# A minibinder for a bacterial RNA-directed DNA polymerase

The target was a bacterial RNA-directed DNA polymerase.

Target sequence: MLYPLYDKQFIFDSYGCRVGKGTHKAADRLQYWLRQVDRKSQKYYYLKLDISKYFYRVNHAILLDILRKKIVDNDLMWLLETIVNSEDVAFGLPAGMEADDCPEEERLFDTGMPIGNLTSQLFANVYLNELDQYVKHKLRIHYYIRYMDDIIILSDDKKYLHKVKEDIGTFLKSALALDLNNKTAIRPISLGVEFVGFKIWPTHRKLKKKTLKKIKRRVKTLQKAYEKGLIAFDKVNASMQSYFGIMRHFNSYNFKTKLLNECVFQRGEDQHVQERYSQNNWQE

Starting binder: GRKKKKRIKFFQELAGIAAIIMELFFDDDISEEEFEEFEEKILKFINKLKKRVEKDNDKLKLKIPNVLKRLIKRLRKRYDKRKKKKEEEEE

All structures and binding outcomes here were predicted by computation, and none was measured.

## The first helix and its adjoining loop

The first mutant combined A19G, I21A, E23I and R74K. Binder A19 had grazed target T119 and L122, I21 had grazed target L76 and L79, E23 had lacked a steady partner, and R74 had formed salt bridges with target D73 and D75. The mutant scored above the starting design and became the baseline. The G19 backbone hydrogen-bonded to target T119, I23 rested on target L118, and K74 kept both bridges. A closer backbone approach and added hydrophobic contact may both have helped.

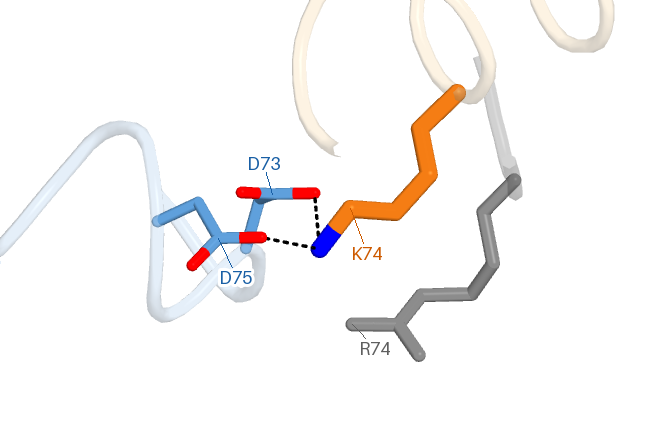
R74K beside target D73 and D75, with the old side chain gray, the new one orange and target residues blue. Each close-up shows one of several predicted models, with close polar atoms joined by dashes; the description keeps to bonds found in a majority of the models.

G19N, M22Q and K63Q altered that glycine, a methionine lying against target L80, L122 and F123, and a lysine on target W78. The modelled interface deteriorated sharply. Q63 kept its contact, but N19 lost the backbone bond and Q22 reached only target L122. Polar amides probably suited this hydrophobic patch poorly.

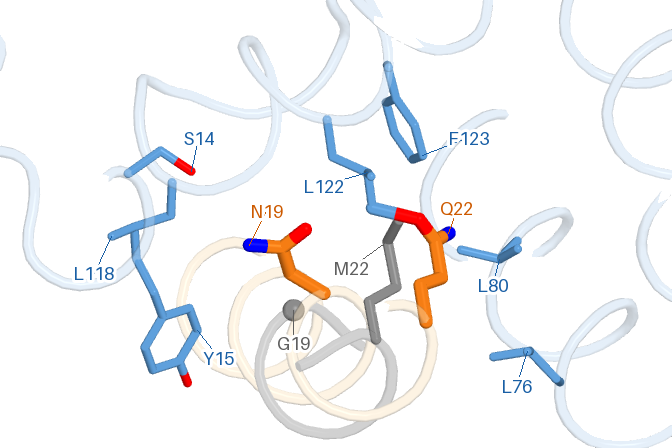
M22Q and G19N near target L80, L118, L122 and F123.

Before F25I, D27I and I64V, the binder's F25 had covered target I71 and L76, D27 had paired with target R18, and I64 had met target W78. The mutant scored about level, leaving the baseline in place. I25 only brushed target L76, while I27 gained target K8 and I11, so loss and gain may have cancelled.

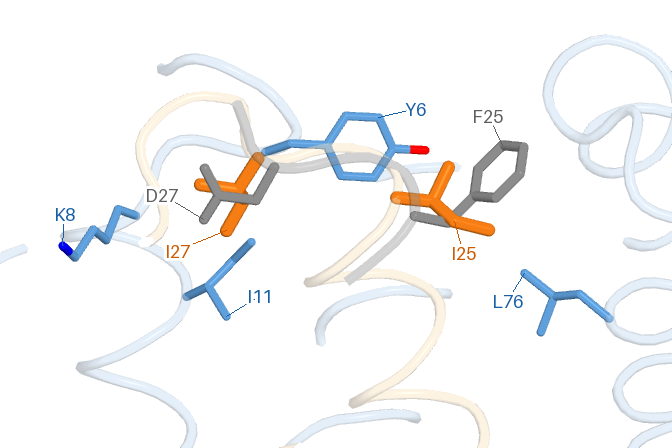
D27I and F25I near target K8, I11 and L76, with the old binder overlaid on the new pose.

F25L and D27W came with L71V, in the third helix opposite target L76. Predicted binding was essentially unchanged, and none was kept. L25 retained target I71, W27 lay across target K8, I11 and F12, and V71 met target D75 and L76. These sites seemed to tolerate different hydrophobic shapes.

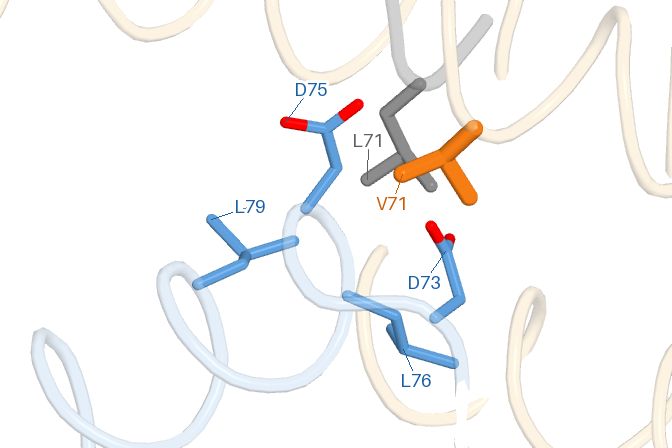
L71V near target D73, D75, L76 and L79.

## Around target T119

R7H, F11M and A15N followed. Binder R7 had formed a salt bridge with target D88, F11 had leaned on target S86 and D88, and A15 had touched target I83 and bonded through its backbone to target T119. The modelled interface improved, and all three substitutions entered the baseline. H7 hydrogen-bonded to target D88, M11 made only glancing contacts, and N15 added packing and another hydrogen bond to target T119. That bond plausibly contributed, although it was not tested alone.

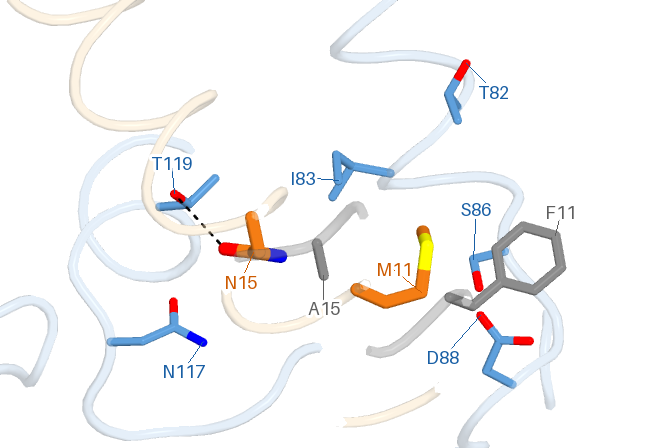
A15N and F11M near target I83, S86, D88 and T119.

K4M, I17Q, I20M and E37S were peripheral: binder K4 and I17 had no regular partners, I20 skimmed target L118, and E37 touched target F12. This mutant scored below the baseline. S37 lost its contact, and binder N15 and G19 lost their backbone bonds to target T119, suggesting an indirect effect on how the helix sat.

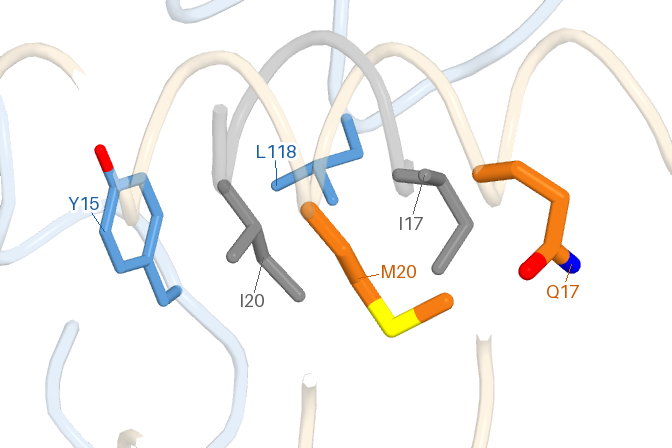
I20M and I17Q near target Y15 and L118.

L14F, A21K and E34L replaced a leucine seated on target L79 and I83 and residues grazing target L76 and K8, respectively. The mutant scored far below the baseline. It could not be placed reliably on the target, so no contacts explained the drop.

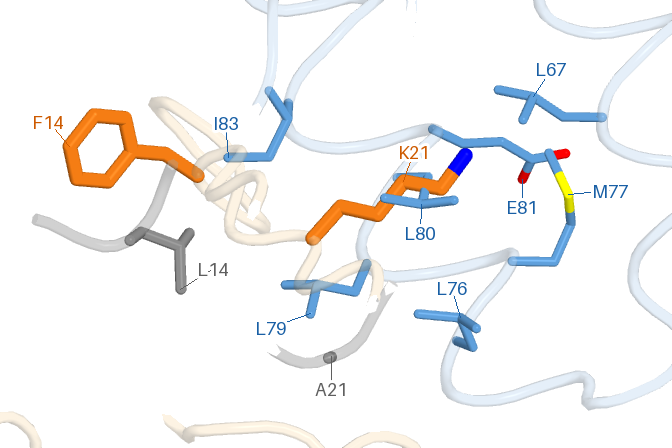
L14F and A21K overlaid on the earlier pose, near target L76, L79 and I83.

N15D, I20F, F25M and V67A changed the asparagine bonded to target T119, the isoleucine near target L118, the phenylalanine on target I71 and L76, and a valine on target D75 and W78. The result was expected to be a weaker binder. D15 hydrogen-bonded to target L118 and T119, but the binder shifted, drawing its L14 and A18 off target L79 and breaking the G19 bond. The new polar contacts apparently did not compensate.

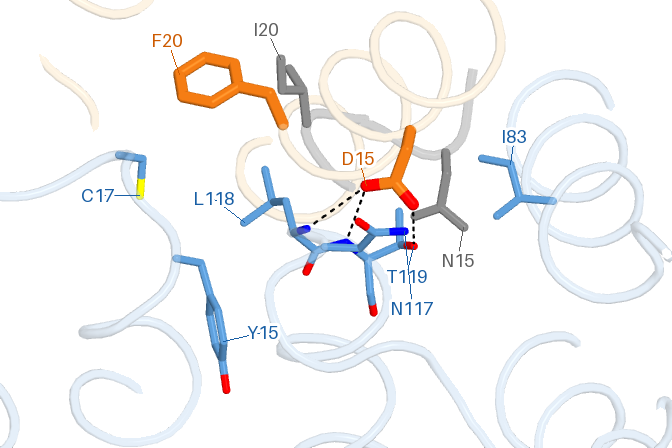
N15D and I20F near target N117, L118 and T119.

## The hydrophobic centre

A18Y, M22Y and I23R replaced an alanine on target L79, the central methionine, and an isoleucine that now nestled among target Y6, I11, L118 and L122. The modelled interface deteriorated greatly. In a shifted pose, Y18 made broad contacts, but Y22 lost target L80 and F123, and R23 found no steady partner. Bulk and charge probably disrupted a close hydrophobic fit.

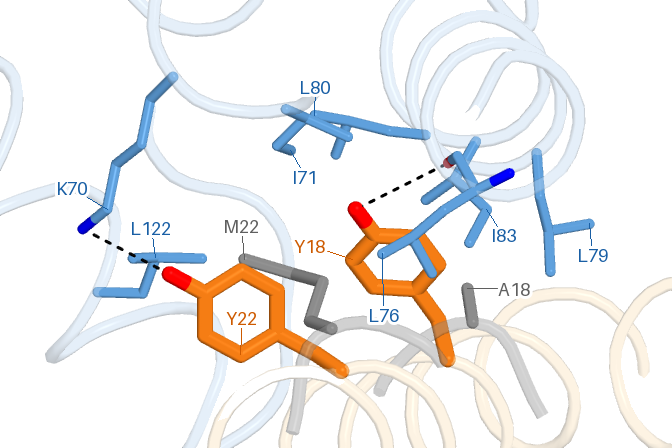
A18Y and M22Y near target I71, L76, L79, L80 and L122.

M22Y returned with M11K and G19S, where binder M11 had brushed target S86 and its neighbours, and G19 had bonded to target T119. The mutant scored below the baseline. K11 and S19 hydrogen-bonded to target S86 and T119, respectively, yet the binder moved and N15 lost its side-chain bond. Y22 again missed target L80 and F123, suggesting that a rigid ring could not follow methionine's flexible path.

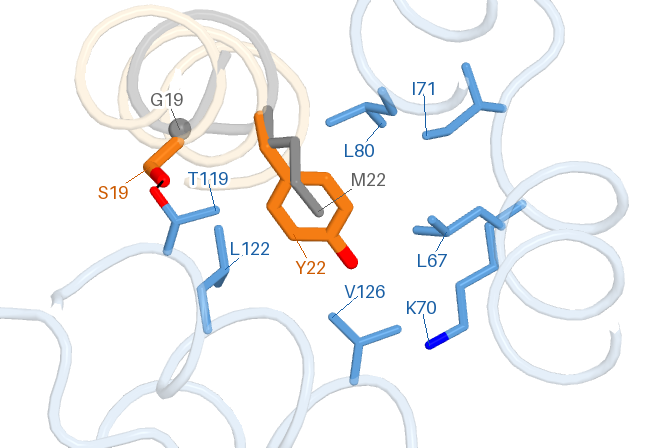
M22Y and G19S near target I71, T119, L122 and V126.

## The centre and its flanks

E37M, K41F and K74N replaced residues that had touched target F12, grazed target I11, and bridged to target D73 and D75, respectively. Predicted binding held about steady, and the baseline stayed. The pose shifted, M37 and F41 had no lasting contacts, and N74 merely skimmed target D73. The lysine's salt bridges therefore seemed dispensable here.

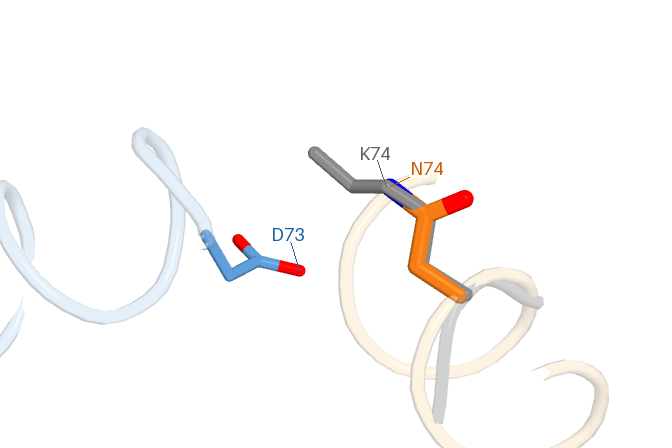
K74N beside target D73, with the old binder overlaid on the new pose.

H7A, N15D, A18G and I64R changed partners of target D88, T119, L79 and W78, respectively. The modelled interface deteriorated. A7 lost its hydrogen bond and G18 made only faint contacts, although D15 bonded to target N117. R64 still met target W78, but binder L60 and K63 no longer did. Several small losses may have accumulated.

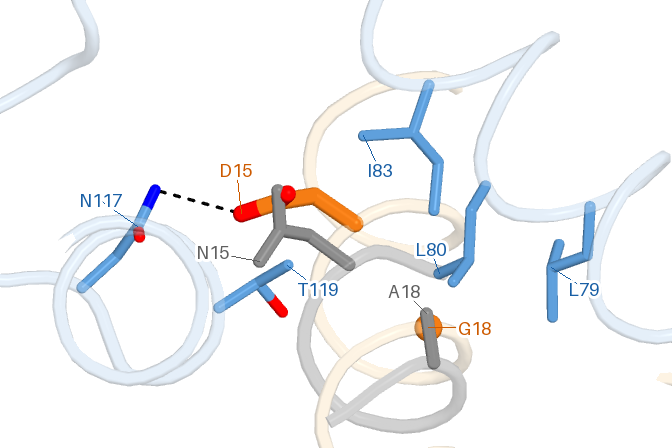
N15D and A18G near target L79, I83, N117 and T119.

In the case of I8M, F25L, D29F and K74E, binder I8 and D29 had grazed target D88 and K8, F25 had covered target I71 and L76, and K74 had paired with the target aspartates. The mutant was expected to be a much weaker binder. The pose moved, L25 kept only target L76, and E74 lay near target D73. Since F25L and a neutral residue at position 74 had been tolerated in other mutants, charge repulsion was a likely contributor.

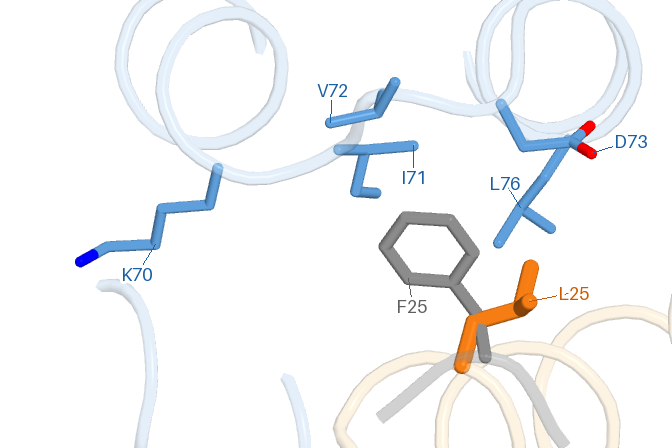
F25L near target I71, D73 and L76.

M22I, E34A, F38N and L60I altered the central methionine, a glutamate near target K8, a phenylalanine on target I11 and F12, and a leucine on target W78 and T82. This combination scored below the baseline. As the binder shifted, I22 missed target F123, I60 missed target T82, and A34 and N38 lost touch. Reduced hydrophobic coverage was a plausible cause.

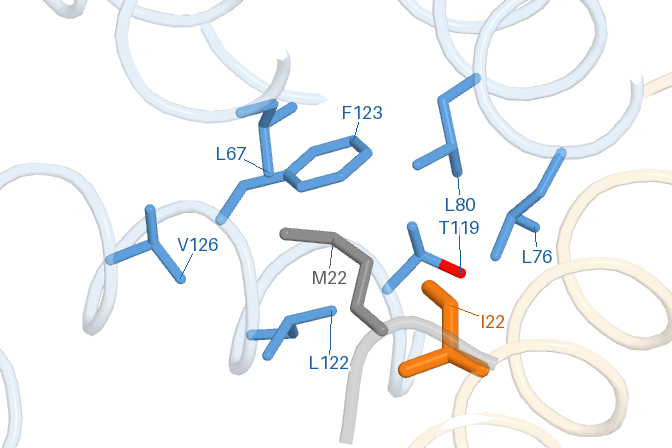
M22I near target L80, L122 and F123.

I23F, F25L, D27S and K74R changed the hydrophobic partners of target L118 and I71, an aspartate by now paired with target K8, and the lysine at target D73 and D75. The modelled interface deteriorated severely. R74 kept its bridges, but F23 reached only target Y6, L25 loosened and S27 disengaged. Both backbone bonds to target T119 vanished, perhaps because the larger ring displaced the helix.

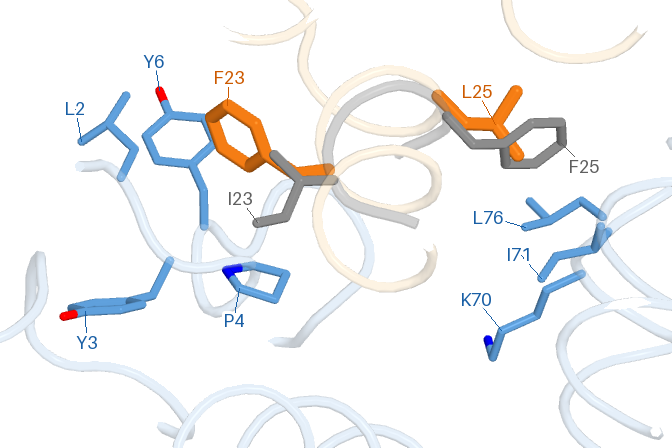
I23F and F25L near target Y6, I71 and L76.

## The third helix at target D75 and W78

I17V, L60V, K63R and V67H changed an isoleucine without a steady partner and three residues lining target W78. Weaker binding was predicted. R63 and H67 kept that contact, and H67 hydrogen-bonded to target D75, but the pose shifted and V60 scarcely reached target W78 and T82. Valine may have been too short there.

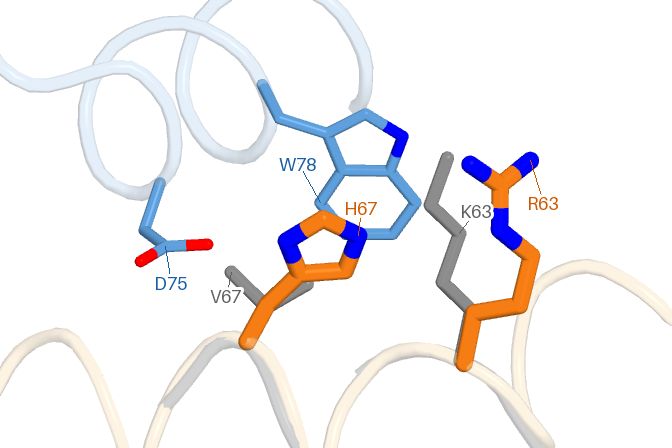
V67H and K63R beside target D75 and W78, with the old binder overlaid on the new pose.

D27M, V67I and R70A replaced the aspartate paired with target K8, the valine on target D75 and W78, and an arginine paired with target D75. The mutant scored below the baseline. M27 lay against target K8 and I11, and I67 kept its partners, but both salt bridges were gone. The added packing probably could not replace them.

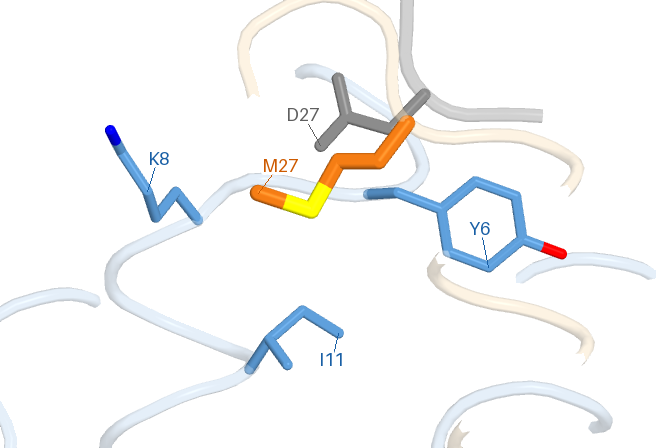
D27M near target Y6, K8 and I11.

## The interface as a whole

The best design carried R7H, F11M, A15N, A19G, I21A, E23I and R74K. Its interface was modelled with confidence, and it was expected to be a stronger binder than the starting design.

Final binder: GRKKKKHIKFMQELNGIAGIAMILFFDDDISEEEFEEFEEKILKFINKLKKRVEKDNDKLKLKIPNVLKRLIKKLRKRYDKRKKKKEEEEE

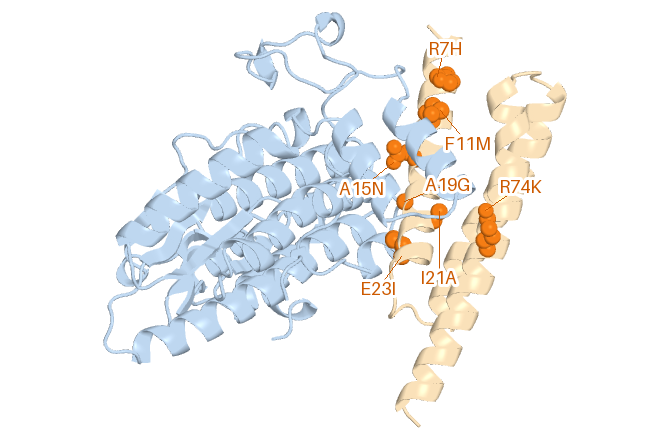
The final complex, with the target pale blue, the binder pale orange and side chains that differ from the start as orange spheres.

The predictions favored a first helix seated closely on target T119, with a neutral hydrogen-bonding asparagine at binder position 15 and glycine at 19. Binder L14 and A18 covered target L79, flexible M22 reached target L80, L122 and F123, and aliphatic I23 met target Y6, I11, L118 and L122. Around this centre, they favored hydrophobic F38 against target I11 and F12, nonpolar contact from binder positions 60, 63, 64 and 67 around target W78, and complementary charges at D27 and R70 for target K8 and D75. Binder positions 25, 27 and 74 accepted some variation.

Because substitutions always came in groups, the warnings remained inferences. The predictions disfavored polar or aromatic replacements at binder position 22, charge or a ring at 23, acids at 15 or 74, and new hydrogen bonds gained at the expense of the central packing.